Researcher: The target is a DUF3060 domain-containing protein from Dokdonella, possibly just one domain of it: MQRHSLNAALLCLVLASGANTAAADDDAPLFVNTQEGSVDCDGHDVNVTSSNATLTFTGRCKGIYFIGTGTTATIESAELVQATGAGQRVTAKGKVSEVYLIGRDGQFEFEGVGALHLNGNASRVDAKTIDTIDAAGSRNTVHWSSGKPTINDMGSGNVLKPKS

The starting design is a 78-residue minibinder: MDFDFEEEEFERLLEEIKEKLENSDDENKELYEALYRSYQNLKALEKKGKPGPEEFKSFLKSMLNILRLLLKKIEAEQ

Predicted complex (target, then binder):
Amino acid sequence: MQRHSLNAALLCLVLASGANTAAADDDAPLFVNTQEGSVDCDGHDVNVTSSNATLTFTGRCKGIYFIGTGTTATIESAELVQATGAGQRVTAKGKVSEVYLIGRDGQFEFEGVGALHLNGNASRVDAKTIDTIDAAGSRNTVHWSSGKPTINDMGSGNVLKPKS
Amino acid sequence: MDFDFEEEEFERLLEEIKEKLENSDDENKELYEALYRSYQNLKALEKKGKPGPEEFKSFLKSMLNILRLLLKKIEAEQ
Repeated sequence: MQRHSLNAALLCLVLASGANTAAADDDAPLFVNTQEGSVDCDGHDVNVTSSNATLTFTGRCKGIYFIGTGTTATIESAELVQATGAGQRVTAKGKVSEVYLIGRDGQFEFEGVGALHLNGNASRVDAKTIDTIDAAGSRNTVHWSSGKPTINDMGSGNVLKPKS
Repeated sequence: MDFDFEEEEFERLLEEIKEKLENSDDENKELYEALYRSYQNLKALEKKGKPGPEEFKSFLKSMLNILRLLLKKIEAEQ
């Protein structure tokens, strides 16, 4: 009484197996709103809306985008870093191809930066190397340890110079 | 100007977020203000011819991206 139509269902399941293998999706960004902990980027874009958090990002991040206030973050590797808000404190290892900073009173440390885009105010950036600096904001400080960035200072009161 | 539709989209999002800010906390209002001031600063510099078209586009695309993220943040908190 109970088993009579199961055989046809099993046959359909076998045929559907091949279709499932085509549905991989690895484009979705990670969303992070936690106050503390470690996040494995795993090659994804990462959106961080946390504030007053302490976060560690491991693995290879694609783009990582911070919006909030007062978060301290350490990043093992990222292609792009964007930080918006007040009091953000971000450290990244390796070379970050593009960095975009908006807001105020931030503190950022990098080993290397391709293009630094400053449209924030009163923020500090320290790096070993920076290839280019586009500074549209004001009263920012940028120091680098080696190399000679190409500088386009469109703002006012910025201090863009090598470390002594 | 070849960026009219991108600027129009940015300004539309600013208005949408502004309407939602009435019931939002001071943090989101400050984030909105930072983005608004950064946009106005870039437009003022553009009038002086300082950023080239590609540099202005790069800033604007970055700001559009983060403005969308601000909207998501506000909506998640309401």

Where does it sit?

Modeller: Its second and third helices lie across the target's strands and adjoining loops. The target offers nonpolar surface at Phe31, Ile67, Tyr100, Ile102 and Met154, among polar residues such as Thr69, Gln82, Arg104 and Asn119. All structures and outcomes here are model predictions, not experimental findings.

Researcher: What does Pro51Tyr/Ile66Lys/Lys73Glu do to the binder?

Modeller: It is expected to hurt badly. The original residues touch the target's Met154, the patch around Ile67, and Thr49, respectively, but the variant has no reliable placement. Burying a lysine could be costly, though the changes cannot be separated.

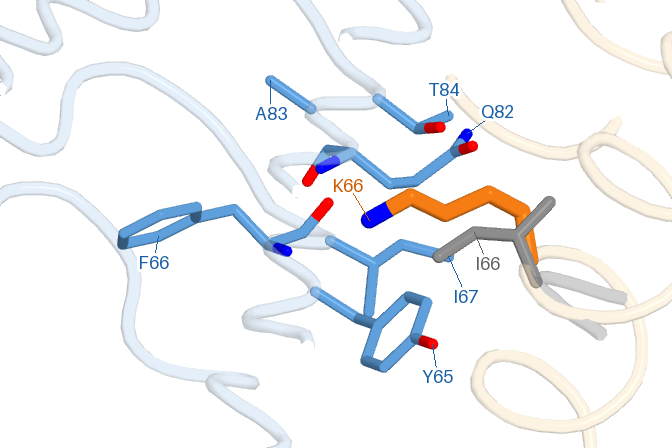
Ile66Lys overlaid on the earlier pose near the target's Ile67, Gln82 and Thr84, with the old side chain gray, the new one orange and target residues blue. Throughout, dashed lines are the polar contacts of just the one model drawn; the text follows the consensus of the predictions, so the two can differ.

Researcher: And Phe3Met?

Modeller: That is predicted to be neutral. Neither side chain in this binder loop keeps contact with the target, and packing elsewhere shifts without an overall gain. The starting design stays.

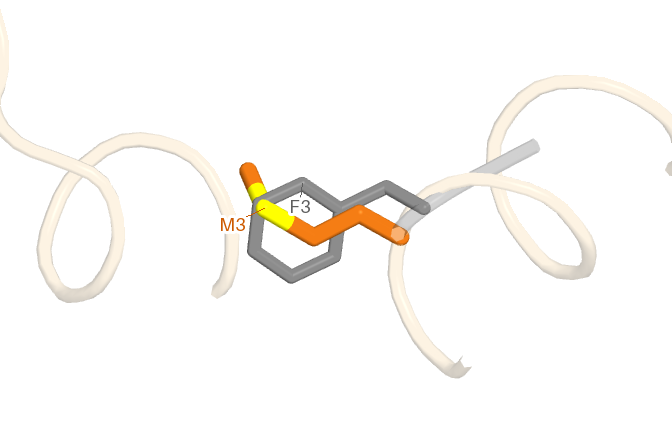
Phe3Met, with no target residue near enough to draw.

Researcher: What about Leu69Trp, in the third helix?

Modeller: It scores far below the starting design. Leucine fits against the target's Asn47, Thr49 and Ile67, whereas tryptophan leaves the pose uncertain. Its broad, rigid ring is probably too bulky here.

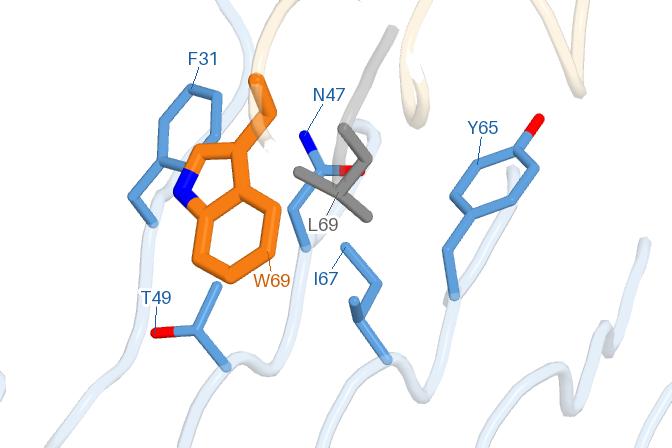
Leu69Trp beside the target's Phe31, Asn47, Thr49 and Ile67.

Researcher: How does Glu30Ala/Ser38Gln/Glu55Ile fare?

Modeller: This variant is expected to be a much weaker binder. Ala30 gives up the salt bridge to the target's Arg104. Gln38 packs against the target's Ile102 and Asn119, but the binder's Asn41 loses its hydrogen bond to Asn119. Ile55 removes a like charge beside the target's Asp134, along with a hydrogen bond to Asn152. The polar losses may outweigh the new packing.

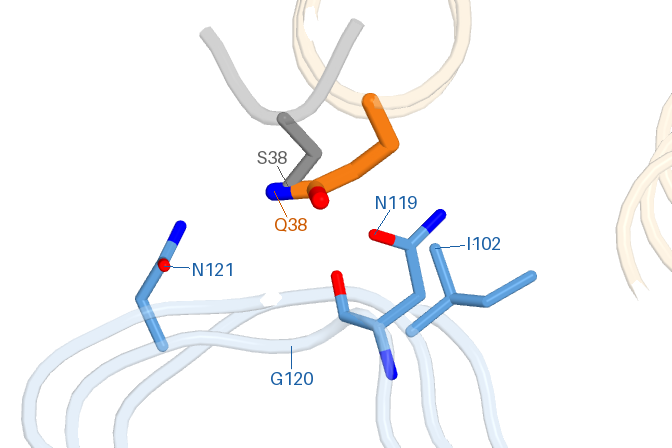
Ser38Gln near the target's Ile102 and Asn119.

Researcher: What comes of Leu45Ile/Leu69Phe/Lys72Glu?

Modeller: It is predicted to be strongly deleterious, with no dependable pose. The binder's Leu45 normally meets the target's Ala136 and Met154, and its Lys72 lies against the target's Phe31. Another ring at binder position 69 could be the trouble, but it is not isolated.

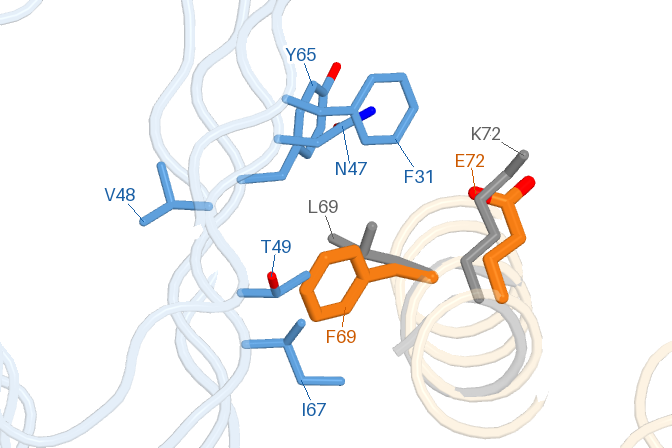
Leu69Phe and Lys72Glu overlaid on the earlier pose near the target's Phe31, Asn47 and Ile67.

Researcher: And Asn41Ile/Ser58Tyr/Phe59Ile?

Modeller: Together they are expected to hurt greatly, and the model cannot settle on a placement. Isoleucine cannot reproduce Asn41's hydrogen bonds to the target's Asn119 and Ala136 backbone, and lacks Phe59's flat surface against the target's His117, Asn119, Asp134 and Ala136. Tyr58 also adds bulk where serine only grazes the target's Tyr100.

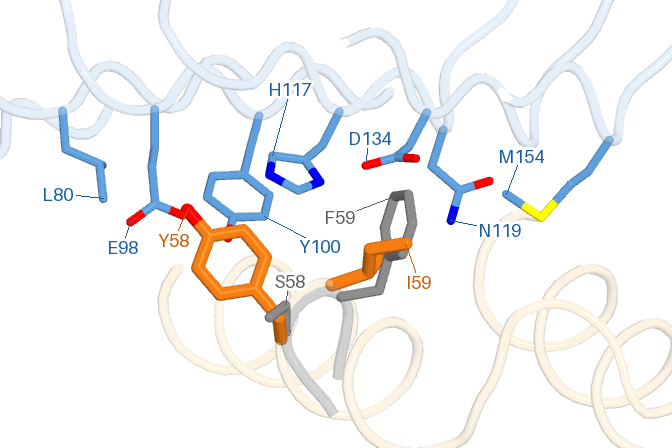
Phe59Ile and Ser58Tyr overlaid on the earlier pose near the target's Tyr100, His117 and Asn119.

Researcher: What does Glu30Ile do alone?

Modeller: It scores far below the best design so far, still the starting one. The salt bridge to the target's Arg104 disappears, isoleucine hardly reaches the surface, and the binder's Leu31 and Leu35 lose some packing. This suggests the charge pair helps seat the second helix.

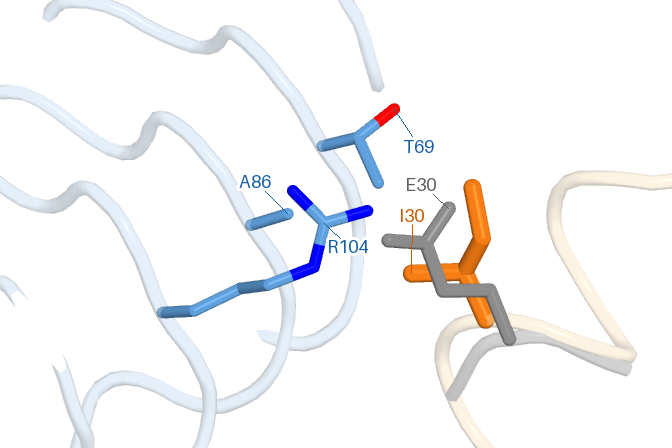
Glu30Ile beside the target's Thr69, Ala86 and Arg104.

Researcher: How about Asn41Val/Phe59Leu/Asn65Val?

Modeller: A much weaker binder is expected. Val41 loses asparagine's hydrogen bonds, and Leu59 retreats from the target's His117 and Asn119 to Tyr100. Val65 gains contact with the target's Tyr65, apparently too little to compensate.

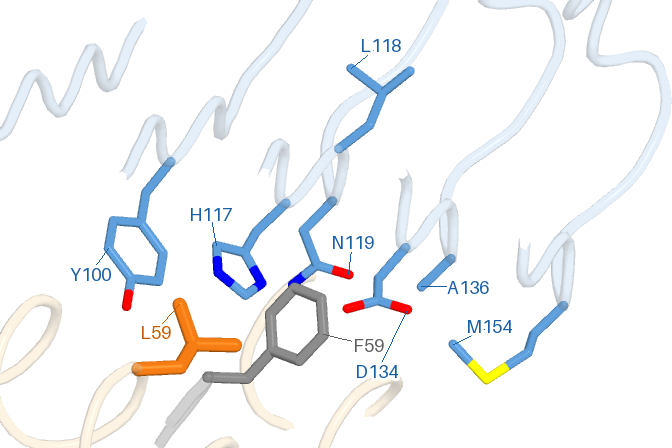
Phe59Leu among the target's Tyr100, His117, Asn119 and Asp134.

Researcher: And Leu35Phe/Asn65Ser/Lys73Leu?

Modeller: The combination is predicted to be highly deleterious, leaving no trustworthy pose. The binder's Leu35 sits against the target's Thr84 and Ile102, where a ring may not fit. However, Lys73's contact with the target's Thr49 is also at stake, while Asn65 has no steady partner.

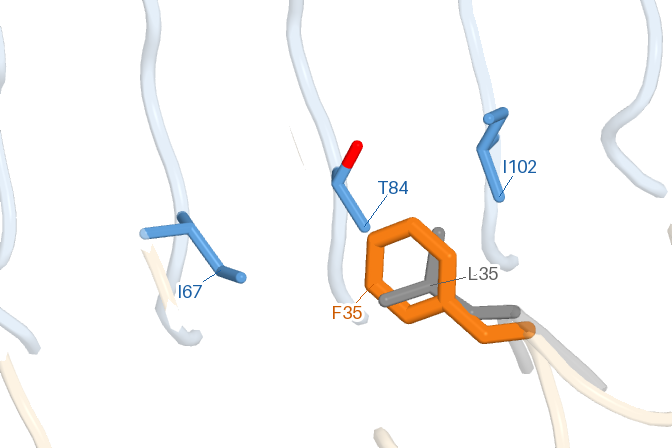
Leu35Phe overlaid on the earlier pose near the target's Ile67, Thr84 and Ile102.

Researcher: What happens with Ala76Leu, near the end of the third helix?

Modeller: It is expected to help, and becomes the best design so far. Neither residue steadily touches the target. Elsewhere, the binder's Met63 gains packing against the target's Ile102, and its Ser62 loses a hydrogen bond to Gln82. These contacts don't explain the gain, since the same Met63 contact appears with the neutral Phe3Met.

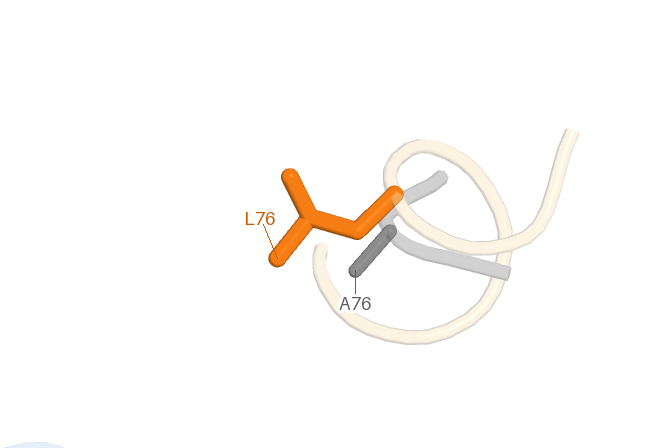
Ala76Leu, with no target residue close enough to show.

Researcher: With Leu76 in place, what does Asn41Arg do?

Modeller: It scores below the best design so far. Arginine keeps a hydrogen bond to the target's Asn119, but trades the one to the Ala136 backbone for packing against Ala136 and Gly137. The binder's Glu55 also lets go of the target's Asn152. A short amide seems to match this spot better.

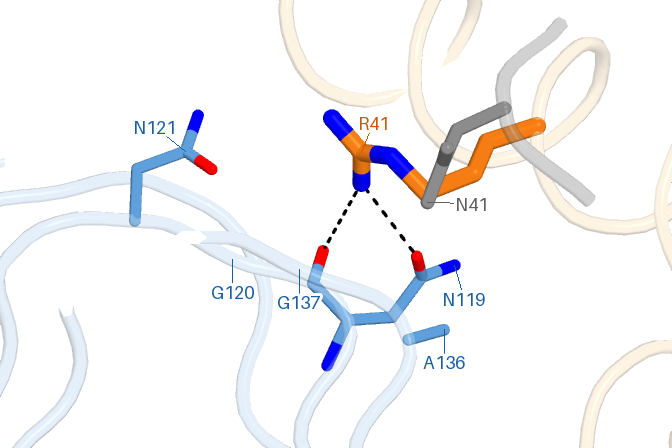
Asn41Arg near the target's Asn119, Ala136 and Gly137.

Researcher: And the binder's Leu31Phe?

Modeller: That is expected to hurt severely. The ring still covers the target's Ile67 and Gly68 and shifts from Thr84 to Gly85, but the binder's Glu27 loses its hydrogen bonds and packing with the target's Thr69. The extra bulk probably displaces this end of the helix.

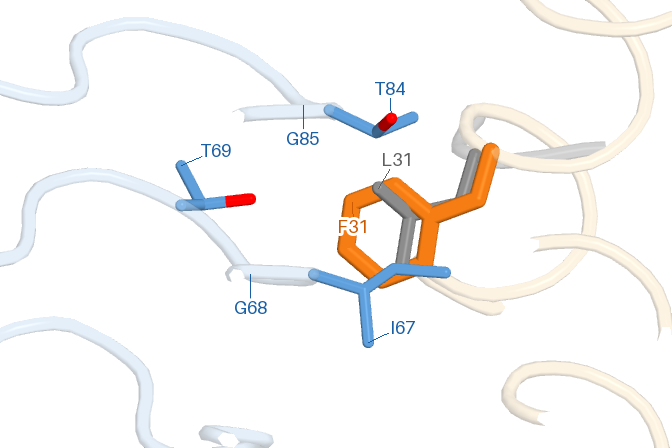
Leu31Phe against the target's Ile67, Gly68, Thr69 and Gly85.

Researcher: What about Phe59Leu/Ile66Val/Leu70Ala?

Modeller: This is expected to be a far weaker binder, and its placement is unresolved. Every change shrinks a packing residue: Phe59 over the target's His117 and Asn119, and Ile66 and Leu70 around its Ile67. The combined loss of surface is a plausible cause.

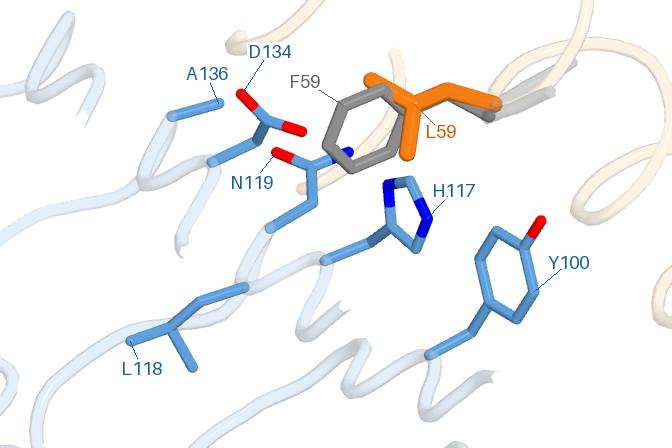
Phe59Leu near the target's Tyr100, His117 and Asn119.

Researcher: How does Pro51Leu/Leu69Lys/Lys72Gln compare?

Modeller: It is predicted to be neutral and is not kept. Leu51 maintains contact with the target's Met154, as Gln72 does with the target's Phe31. Lys69 preserves leucine's packing, reaches the target's Tyr65 and hydrogen-bonds to its Asn47. A flexible chain seems to fit where rings may not.

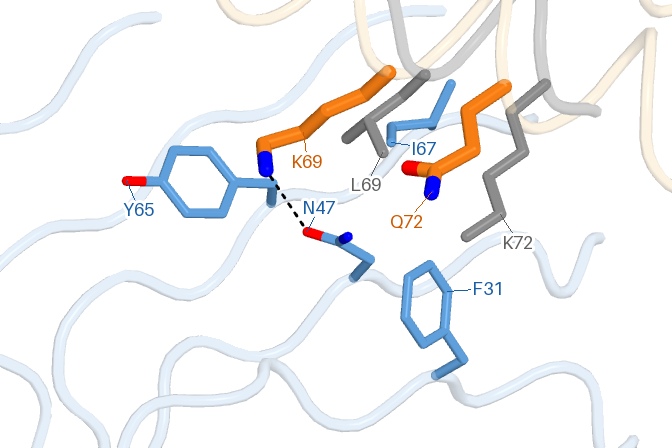
Leu69Lys and Lys72Gln beside the target's Phe31, Asn47, Tyr65 and Ile67.

Researcher: And Glu27Asp/Leu70Met/Lys73Tyr?

Modeller: It scores far below the best design so far, without a credible pose. Glu27 hydrogen-bonds to the target's Ser51 and Thr69, which the shorter aspartate may not reach. The other changes alter residues touching the target's Ile67 and Thr49, so the cause remains open.

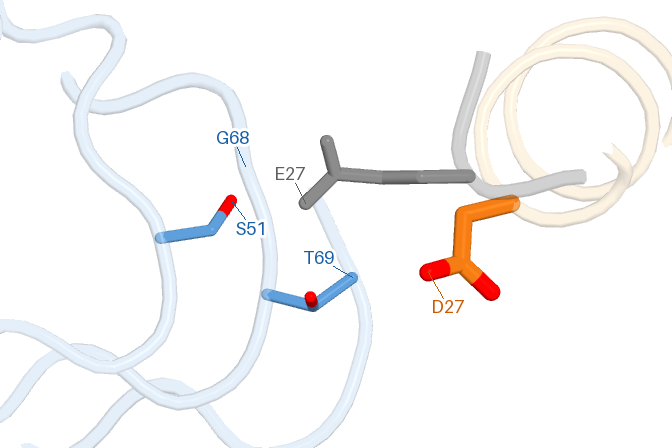
Glu27Asp overlaid on the earlier pose near the target's Ser51, Gly68 and Thr69.

Researcher: What does Ala34Ile/Asn65Ile/Ile66Ala do?

Modeller: It is expected to be a stronger binder and becomes the best design so far. Ile34 packs against the target's Gly85, Ile102 and Gly103, a patch alanine scarcely reaches, and Ile65 firms up a glancing contact with the target's Tyr65. Ala66 keeps only the target's Thr84 from isoleucine's wider patch. The binder's Ser62 gains hydrogen bonds to the target's Gln82, while its Ser38 loses those to Asn119. Redistributing nonpolar bulk may improve the fit, but no single change can take the credit.

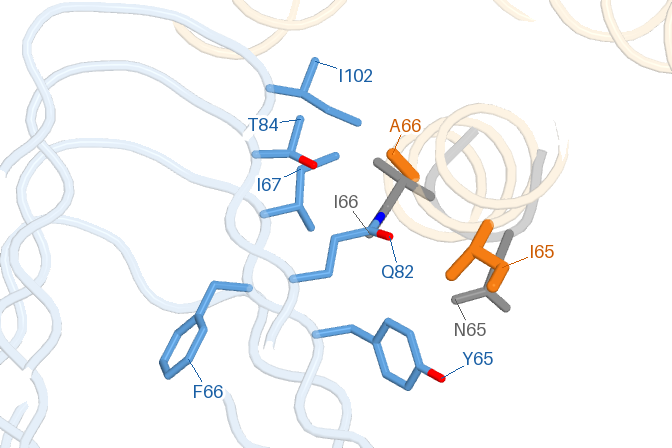
Ile66Ala and Asn65Ile near the target's Tyr65, Ile67, Gln82 and Thr84.

Researcher: From that design, what about Glu30Arg/Leu35Lys/Ala66Val?

Modeller: These are predicted to be very deleterious, and no clear pose emerges. Arg30 would face a like charge in the target's Arg104, and Lys35 would bring charge against its Thr84 and Ile102. Val66 adds bulk beside that same threonine, with an unknown share in the result.

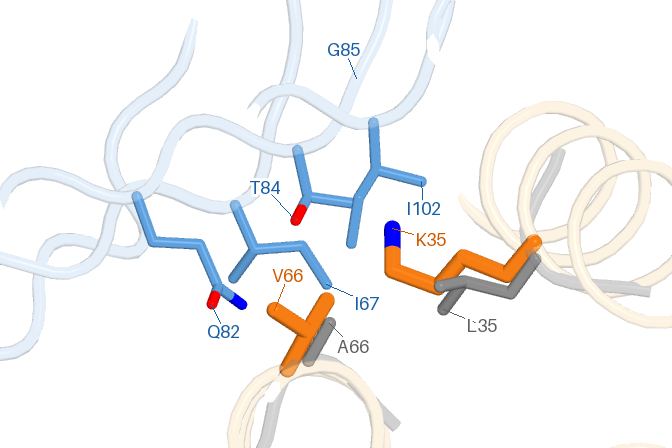
Ala66Val and Leu35Lys overlaid on the earlier pose near the target's Ile67, Thr84 and Ile102.

Researcher: And Ser62Ala?

Modeller: It scores level with the best design so far, so serine stays. Alanine loses the side-chain hydrogen bond to the target's Gln82 but keeps the backbone one and the packing against Tyr100. The binder's Ser38 and Asn41 regain bonds to the target's Asn119. The hydroxyl appears dispensable.

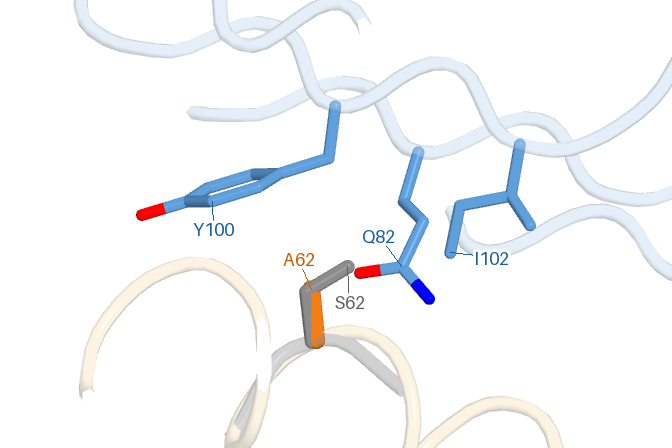
Ser62Ala beside the target's Gln82, Tyr100 and Ile102.

Researcher: Which design is best overall?

Modeller: The one carrying Ala34Ile/Asn65Ile/Ile66Ala/Ala76Leu, which scores far above the start and has a confidently predicted interface: MDFDFEEEEFERLLEEIKEKLENSDDENKELYEILYRSYQNLKALEKKGKPGPEEFKSFLKSMLIALRLLLKKIELEQ

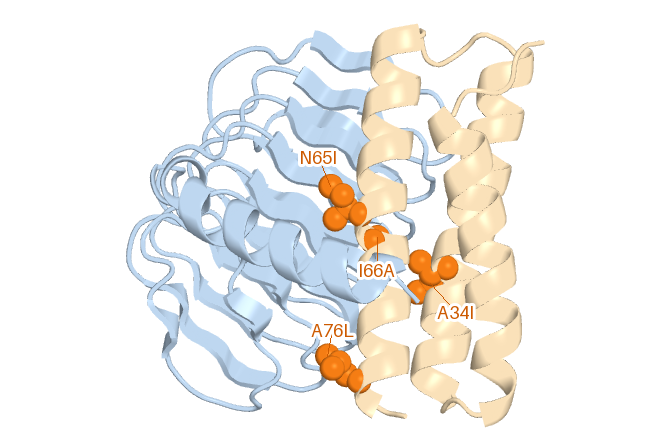
The final complex, with the target pale blue, the binder pale orange and side chains that differ from the start as orange spheres.

Researcher: What does this target want from a binder?

Modeller: The predictions favor fitted nonpolar packing bordered by specific polar contacts. Single changes give the clearest evidence, supporting the binder's Glu30 opposite the target's Arg104, its Asn41 by the Ala136 backbone, and leucines at binder positions 31 and 69 around the target's Ile67. Lysine also appears tolerable at 69. Leu76 is favored despite having no steady target contact.

Grouped changes suggest keeping the binder's Glu27 by the target's Ser51 and Thr69, Leu35 by Ile102, and the aromatic Phe59 over His117 and Asn119. The binder's Ile34, Ile65 and Ala66 are favored as a set, while position 62 accepts serine or alanine.

The predictions argue against large rings at binder positions 31 and 69, removing the negative charge at 30 and, less certainly, shrinking Phe59 or burying lysine at 35 or 66.